# Side-chain substitutions in a minibinder against a translation factor

The target was a translation factor, or possibly one domain of it.

Target sequence: MSFLKRLFRRSGEIASKKPVGKFKVDSVLDDGAISGEVLDGIIYSGYKLKPKGKKIVVPIMKIMRGKEEIEFAIEYDRVILLPEDKLKVEEGEILEVYAS

Starting binder sequence: QAARRFRRPISPELLGILTGMLRIMRAGREDLTPELEEIVEEIEDEEDREQARAVLDYLIERAAA

Modelled complex:
Amino acid sequence: MSFLKRLFRRSGEIASKKPVGKFKVDSVLDDGAISGEVLDGIIYSGYKLKPKGKKIVVPIMKIMRGKEEIEFAIEYDRVILLPEDKLKVEEGEILEVYAS
Amino acid sequence: QAARRFRRPISPELLGILTGMLRIMRAGREDLTPELEEIVEEIEDEEDREQARAVLDYLIERAAA
């Protein structure tokens, strides 16, 4: 249906300038990995994590579900994110995810 | 620029397709799955098409669980 294609195109233009997902931190591991839950949207490996109120933006290097590396996670998935650099974040904090 | 083995930047068009499929399936509109599959198959770029296919397949699997 051409309507769906038009709708998807508009959504992509808006989403490319706003967070595409949100991630709730359950725990931070010693190596800097962040365990938690995707609250909204979609997260891909290579997307960027941003704590609210901070200027720091860090790429996601890997997404793990259990022992399996996955390319993406969607809302309600529980995963471990491996950021490129350690982030100073706390349990319960909600991180924004940006595609660019 | 960083030398990365990961994803190239995602186009707004692909992002819109991924986001739109998520929204359709979250709304319980599994009846639109054939149209979503057609949209994915019409994607010209092979890597983008494979990404969209993987997401759509996962969404269908999760809805059936």
């Amino acid at each position: 249906m051409s309507f769906l294609k038009r709708l998807f195109r508009r959504s992509g233009e808006i989403a490319s300038k706003k967070p595409v997902g949100k991630f709730k931190v359950d725990s931070v591991l010693d190596d800097g990995a962040i365990s938690g839950e995707v609250l909204d949207g979609i997260i891909y490996s290579g997307y960027k994590l941003k704590p609210k109120g901070k200027k720091i933006v860090v790429p996601i290097m890997k997404i793990m579900r259990g022992k399996e590396e996955i390319e993406f996670a969607i809302e309600y998935d529980r995963v471990i994110l491996l950021p490129e650099d350690k982030l100073k974040v706390e349990e319960g904090e909600i991180l924004e995810v940006y595609a660019s | 620029q960083a030398a990365r083995r990961f994803r190239r930047p995602i186009s707004p068009e692909l992002l819109g397709i991924l986001t739109g499929m998520l929204r359709i399936m979250r709304a319980g509109r599994e009846d639109l799955t054939p149209e979503l599959e057609e949209i994915v198959e019409e994607i010209e770029d092979e890597e983008d098409r494979e990404q969209a296919r993987a997401v759509l397949d996962y969404l269908i699997e999760r809805a059936a669980a």

All structures and effects on binding were computed predictions, not measurements.

Trial 1. The binder variant carrying I10->W, G16->R and I17->V was predicted to perform worse than the starting design, which remained the reference. Loop residue I10 had rested against target Y47, while in helix 1, I17 met target F8 and G16 lay near target F8, S11 and G12. Arginine may have crowded that space, but the variant could not be placed reliably, leaving the cause open.

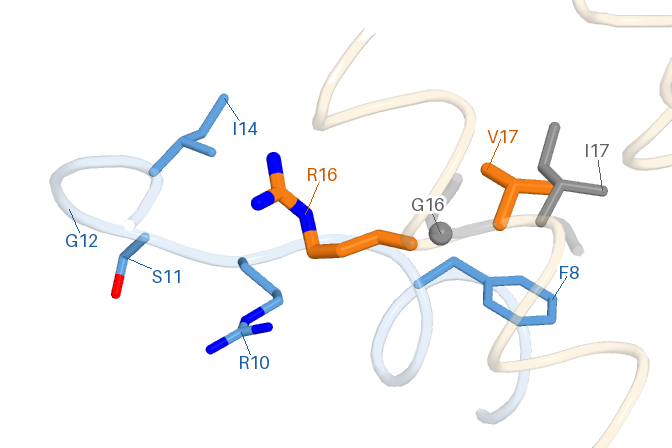
G16->R and I17->V near target F8, S11 and G12, with old side chains gray, new ones orange and target residues blue. Only one of the repeated predictions is pictured each time, with dashes for its possible hydrogen bonds; the text goes by what most predictions agree on, which may be fewer bonds.

Trial 2. With R23->Q and Y58->W in place, predicted binding fell. R23 in helix 1 had hydrogen-bonded to target S11. Y58 in helix 3 had lain against target F72 and I74 and hydrogen-bonded to target R65 and D77. Tryptophan is larger and lacks the hydroxyl, but no dependable complex emerged to show which substitution mattered.

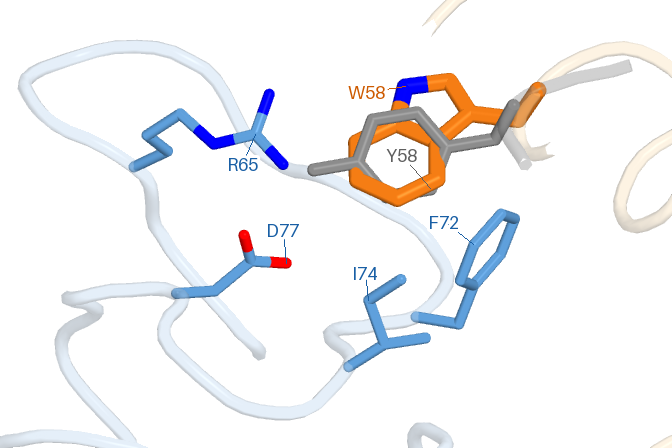
Y58->W beside target R65, F72, I74 and D77.

Trial 3. For M21->R, R26->V and E35->T, the computed strength of binding shrank. Valine could not reproduce the salt bridges from R26 in helix 1 to target D40 and E75. Arginine brought charge to a position that had grazed target F8, and threonine shortened a helix 2 side chain that had touched target L4. The variant's placement was too uncertain to separate these effects.

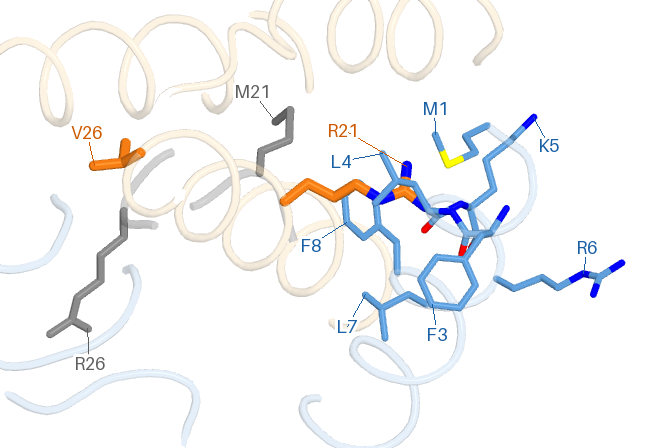
R26->V and M21->R overlaid on the earlier design's pose, with target L4, K5, L7 and F8.

Trial 4. The substitutions I10->P, G16->L and R26->H left the modelled stability of the complex about unchanged, and were not kept. P10 touched target Y44 as well as Y47, and L16 reached target G12. H26 gave up the salt bridges but hydrogen-bonded to target E75 and leaned against Y76. These new contacts may have offset the losses, which included the hydrogen bond from binder R23 to target S11.

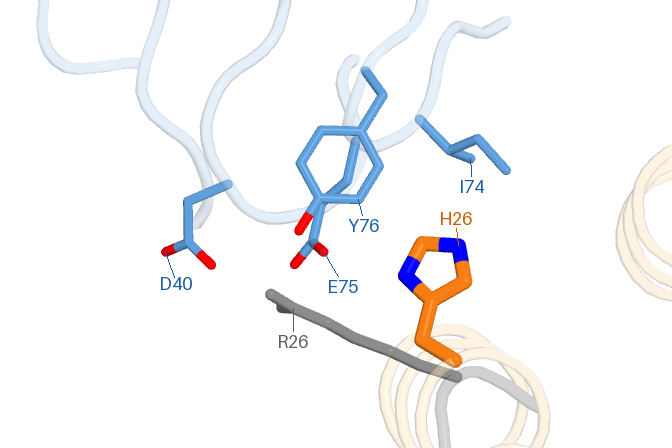
R26->H among target D40, I74, E75 and Y76.

Trial 5. Together, P12->I and L36->M gave a large predicted improvement and became the new reference. In helix 1, proline had only skimmed the target helix, whereas isoleucine settled against its G12 and S16. Glycine leaves an exposed patch that a branched nonpolar side chain could plausibly cover. M36 in helix 2 preserved the contact with target F8. Elsewhere, binder L15 reached target A99, L32 met target L4, and E35 hydrogen-bonded to target S2.

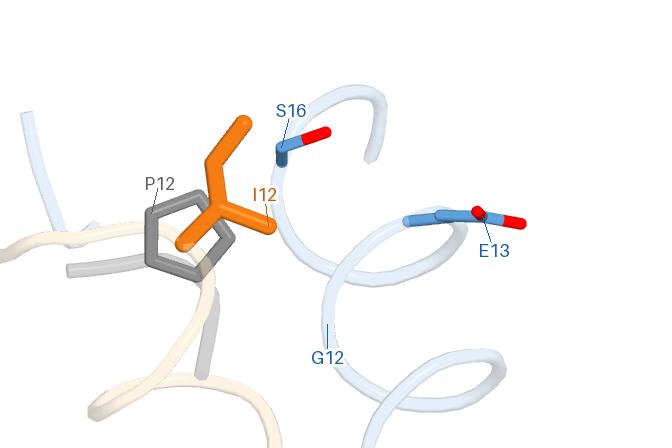
P12->I facing target G12, E13 and S16.

Trial 6. For I10->V, E13->R and I17->F, the computed verdict was neutral, and the reference stood. Valine, like isoleucine, only brushed target Y47. Binder position 13 made no lasting contact with either charge, and F17 met target F8 as I17 had. The nearly unchanged contacts were consistent with the result.

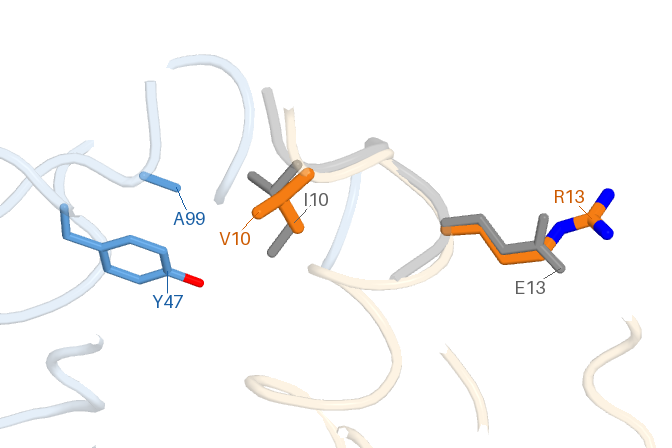
I10->V and E13->R, with target Y47 and A99.

Trial 7. The I17->M, I39->Y and L59->F variant was predicted to perform far worse than the reference. I39 in helix 2 had nestled among target L4, K5 and F8, where a tyrosine ring may not have fitted. However, I17 had also met target F8, and L59 in helix 3 had grazed target I74. Without a trustworthy complex, no single cause could be assigned.

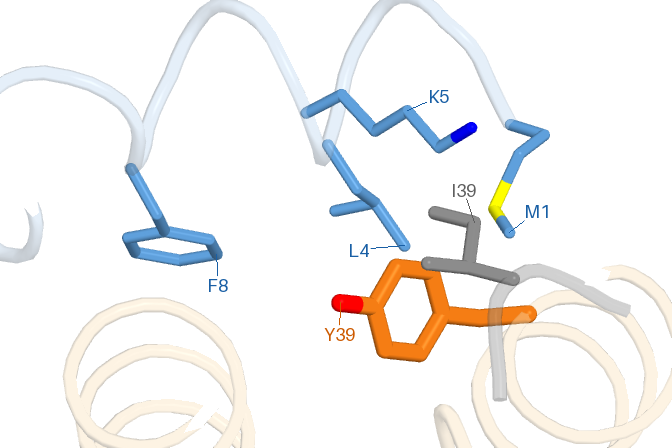
I39->Y beside target L4, K5 and F8.

Trial 8. With R7->K and R62->K in place, predicted binding stayed level, and neither was retained. Loop residue R7 had no stable partner in the reference, and lysine merely brushed target S45. In helix 3, K62 lost arginine's hydrogen bond to the backbone of target E75 but kept the I74 contact and the D77 salt bridge. A long, positive side chain apparently sufficed.

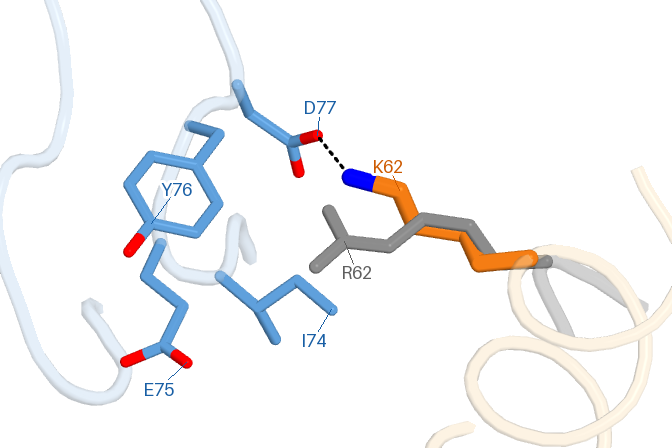
R62->K beside target I74, E75 and D77.

Trial 9. For A2->N and Y58->L, the modelled strength of binding declined. Binder position 2 stayed clear of the target. L58 still touched target F72 and I74 but could not hydrogen-bond to R65 or D77, and binder V55 lost contact with target I42. The likeliest explanation was that this site favored tyrosine's combination of ring and hydroxyl.

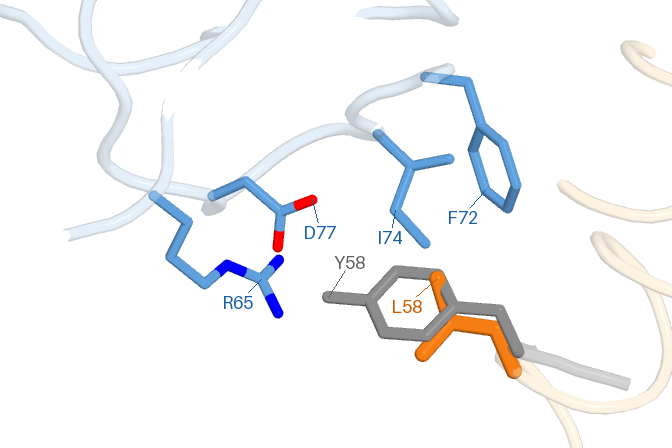
Y58->L among target R65, F72, I74 and D77.

Trial 10. Introducing Q1->H, I12->P and Q51->M was predicted to destabilize the complex. Binder position 1 remained unengaged, and M51 in helix 3 lay against target Y44 as glutamine had. Proline lost the hold on target S16 and only skimmed G12, while binder L15 left target A99. This reversal of contacts gained in trial 5 pointed toward position 12.

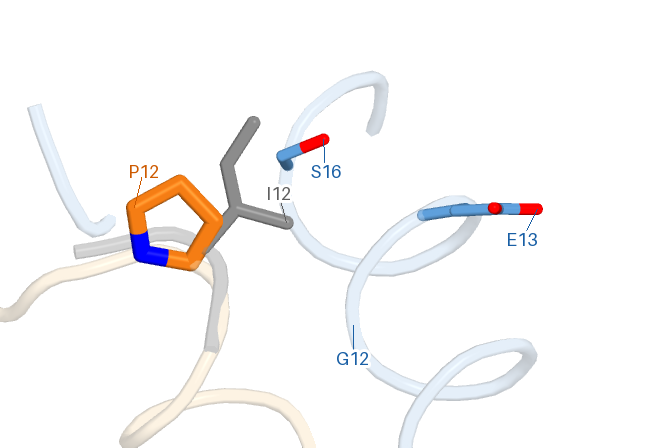
I12->P opposite target G12, E13 and S16.

Trial 11. The combination I24->T, I39->V and Q51->L was a large predicted setback. L51 kept the contact with target Y44, but the smaller T24 in helix 1 and V39 both lost target L4. Binder L32 also left L4, and the hydrogen bonds to target S2 and S11 disappeared. Trimming the nonpolar side chains around this target helix probably loosened its fit.

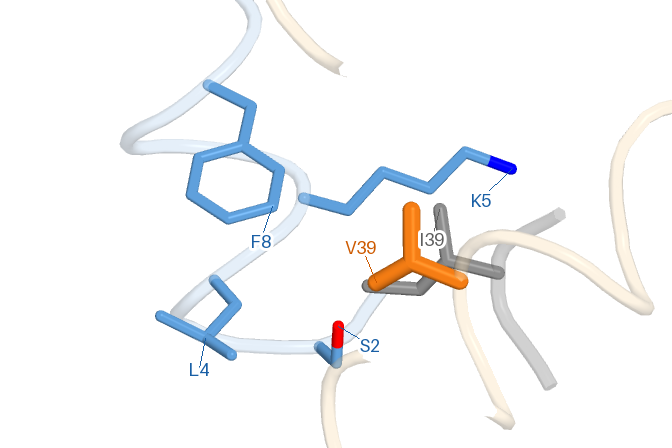
I39->V near target L4, K5 and F8.

Trial 12. For G20->N, R26->Q and E35->D, the computed verdict was a heavy loss. G20 in helix 1 had sat near target L7, F8 and S11, but asparagine engaged none of them. Q26 replaced the salt bridges with a hydrogen bond to target E75, and the shorter D35 lost target S2 and L4. The binder shifted, pulling I12 off target G12 and S16, and a new salt bridge from binder R5 to target E84 evidently did not compensate. Since trial 4 had tolerated H26, the lost charge alone was an unlikely explanation.

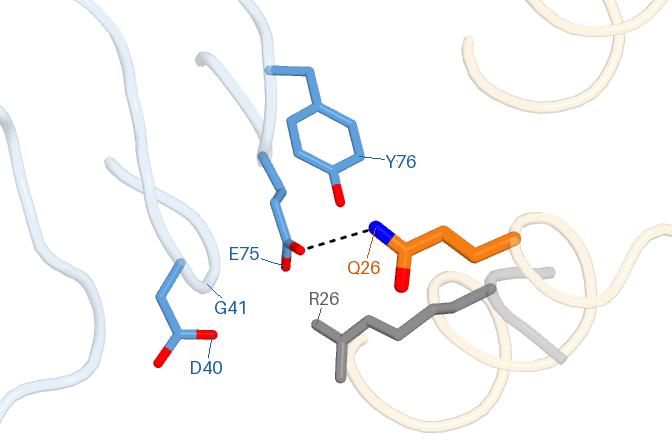
R26->Q beside target D40 and E75.

Trial 13. The R7->L and G16->Y variant was predicted to perform far worse than the reference and had no credible placement. R7 had lacked a stable partner, so suspicion fell on tyrosine crowding target F8, S11 and G12. Binder position 16 had accepted leucine in trial 4, suggesting that its space was limited but could hold more than glycine.

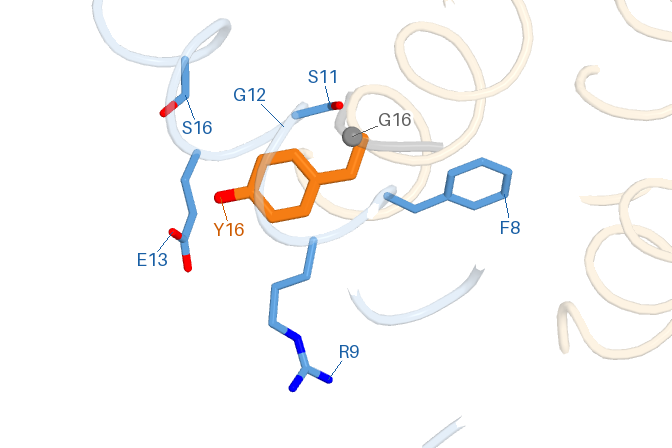
G16->Y facing target F8, S11 and G12.

Trial 14. With R7->Y, L22->F and R23->E in place, predicted binding rose, and this variant became the reference. Y7 gave the loop a foothold on target strand residues P59 and M61, whose nonpolar surfaces suit a ring. F22 in helix 1 kept leucine's contact with target G41 and extended to E75. E23 hydrogen-bonded to target S11 despite the charge reversal. Either ring could have contributed to the gain.

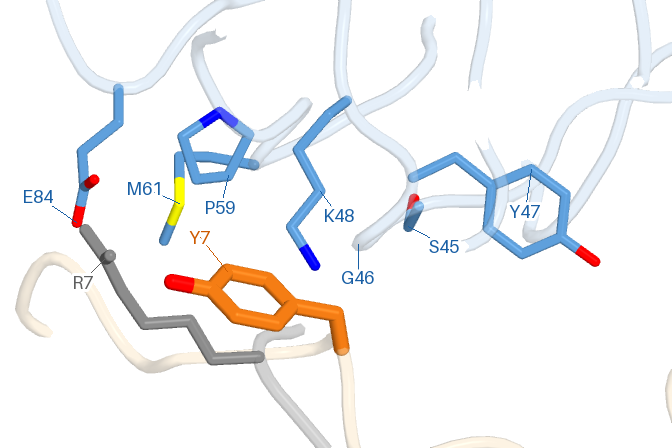
R7->Y beside target G46, P59 and M61.

Trial 15. For I10->V, I12->P and I17->F, the predicted strength of binding shrank sharply. F17 still met target F8, but V10 lost its faint contacts with target Y47 and A99, and P12 disengaged from target G12 and S16. Both V10 and F17 had been tolerated in trial 6, which implicated proline.

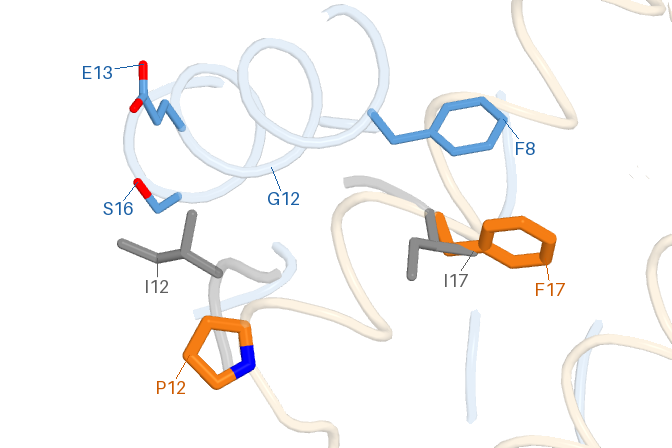
I12->P and I17->F, with target F8, G12 and S16.

Trial 16. The pair I10->V and I12->P strongly destabilized the modelled complex, so the preceding loss had not required F17. V10 still brushed target Y47, while P12 retained only a slight contact with target G12. Isoleucine's coverage of target G12 and S16 again appeared important.

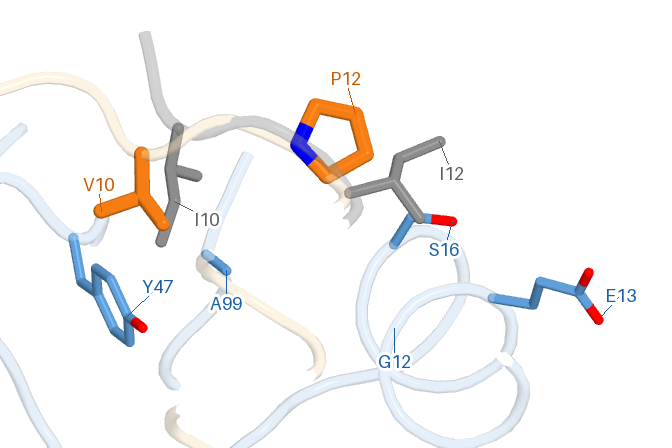
I12->P and I10->V, with target G12, S16, Y47 and A99.

Trial 17. Together, Q1->F, I10->V and V55->F gave a large predicted improvement and were kept. F1 stayed off the target, and V10 preserved only faint contacts. In helix 3, V55 had touched target Y44 and F72, whereas phenylalanine also reached I42 and I74. Fuller coverage of this hydrophobic strand surface was the likeliest source of the gain. Binder T19 met target I42, and both T19 and the G20 backbone hydrogen-bonded to target S11 as E23 released it.

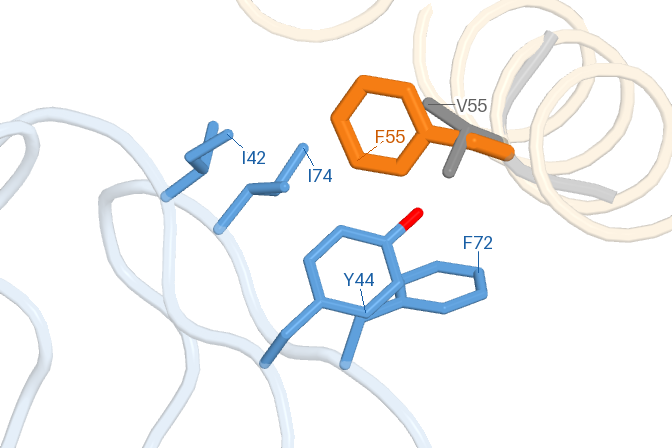
V55->F among target I42, Y44, F72 and I74.

The best design came from trial 17 and carried Q1->F, R7->Y, I10->V, P12->I, L22->F, R23->E, L36->M and V55->F. It was predicted to bind far better than the starting design, with a confidently modelled interface.

Final binder sequence: FAARRFYRPVSIELLGILTGMFEIMRAGREDLTPEMEEIVEEIEDEEDREQARAFLDYLIERAAA

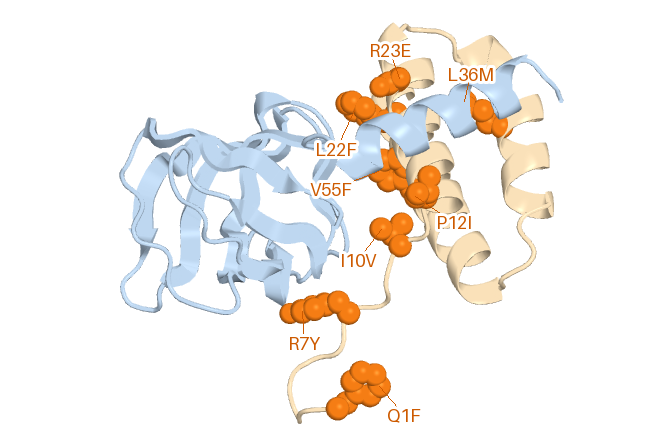
The final complex, with the target pale blue, the binder pale orange and side chains that differ from the start as orange spheres.

The predictions favored nonpolar coverage of two target surfaces. On the helical side, binder I12 covered target G12 and S16, while I17, M21, I24, L32, M36 and I39 surrounded target L4 and F8. Around the strands, they favored rings: binder F55 and F22 over the region of target I42 and I74, Y7 on target P59 and M61, and Y58 on target F72 with a hydrogen bond to D77. Target D40, E75 and D77 suited positive or hydrogen-bonding side chains at binder position 26 and a long positive one at 62, while binder E35 and E42 paired with target S2 and K5.

The predictions argued most consistently against proline at binder position 12. More tentatively, since the substitutions came in groups, they disfavored replacing Y58 or I39, shortening I24 or E35, enlarging G20, and placing arginine or tyrosine at position 16.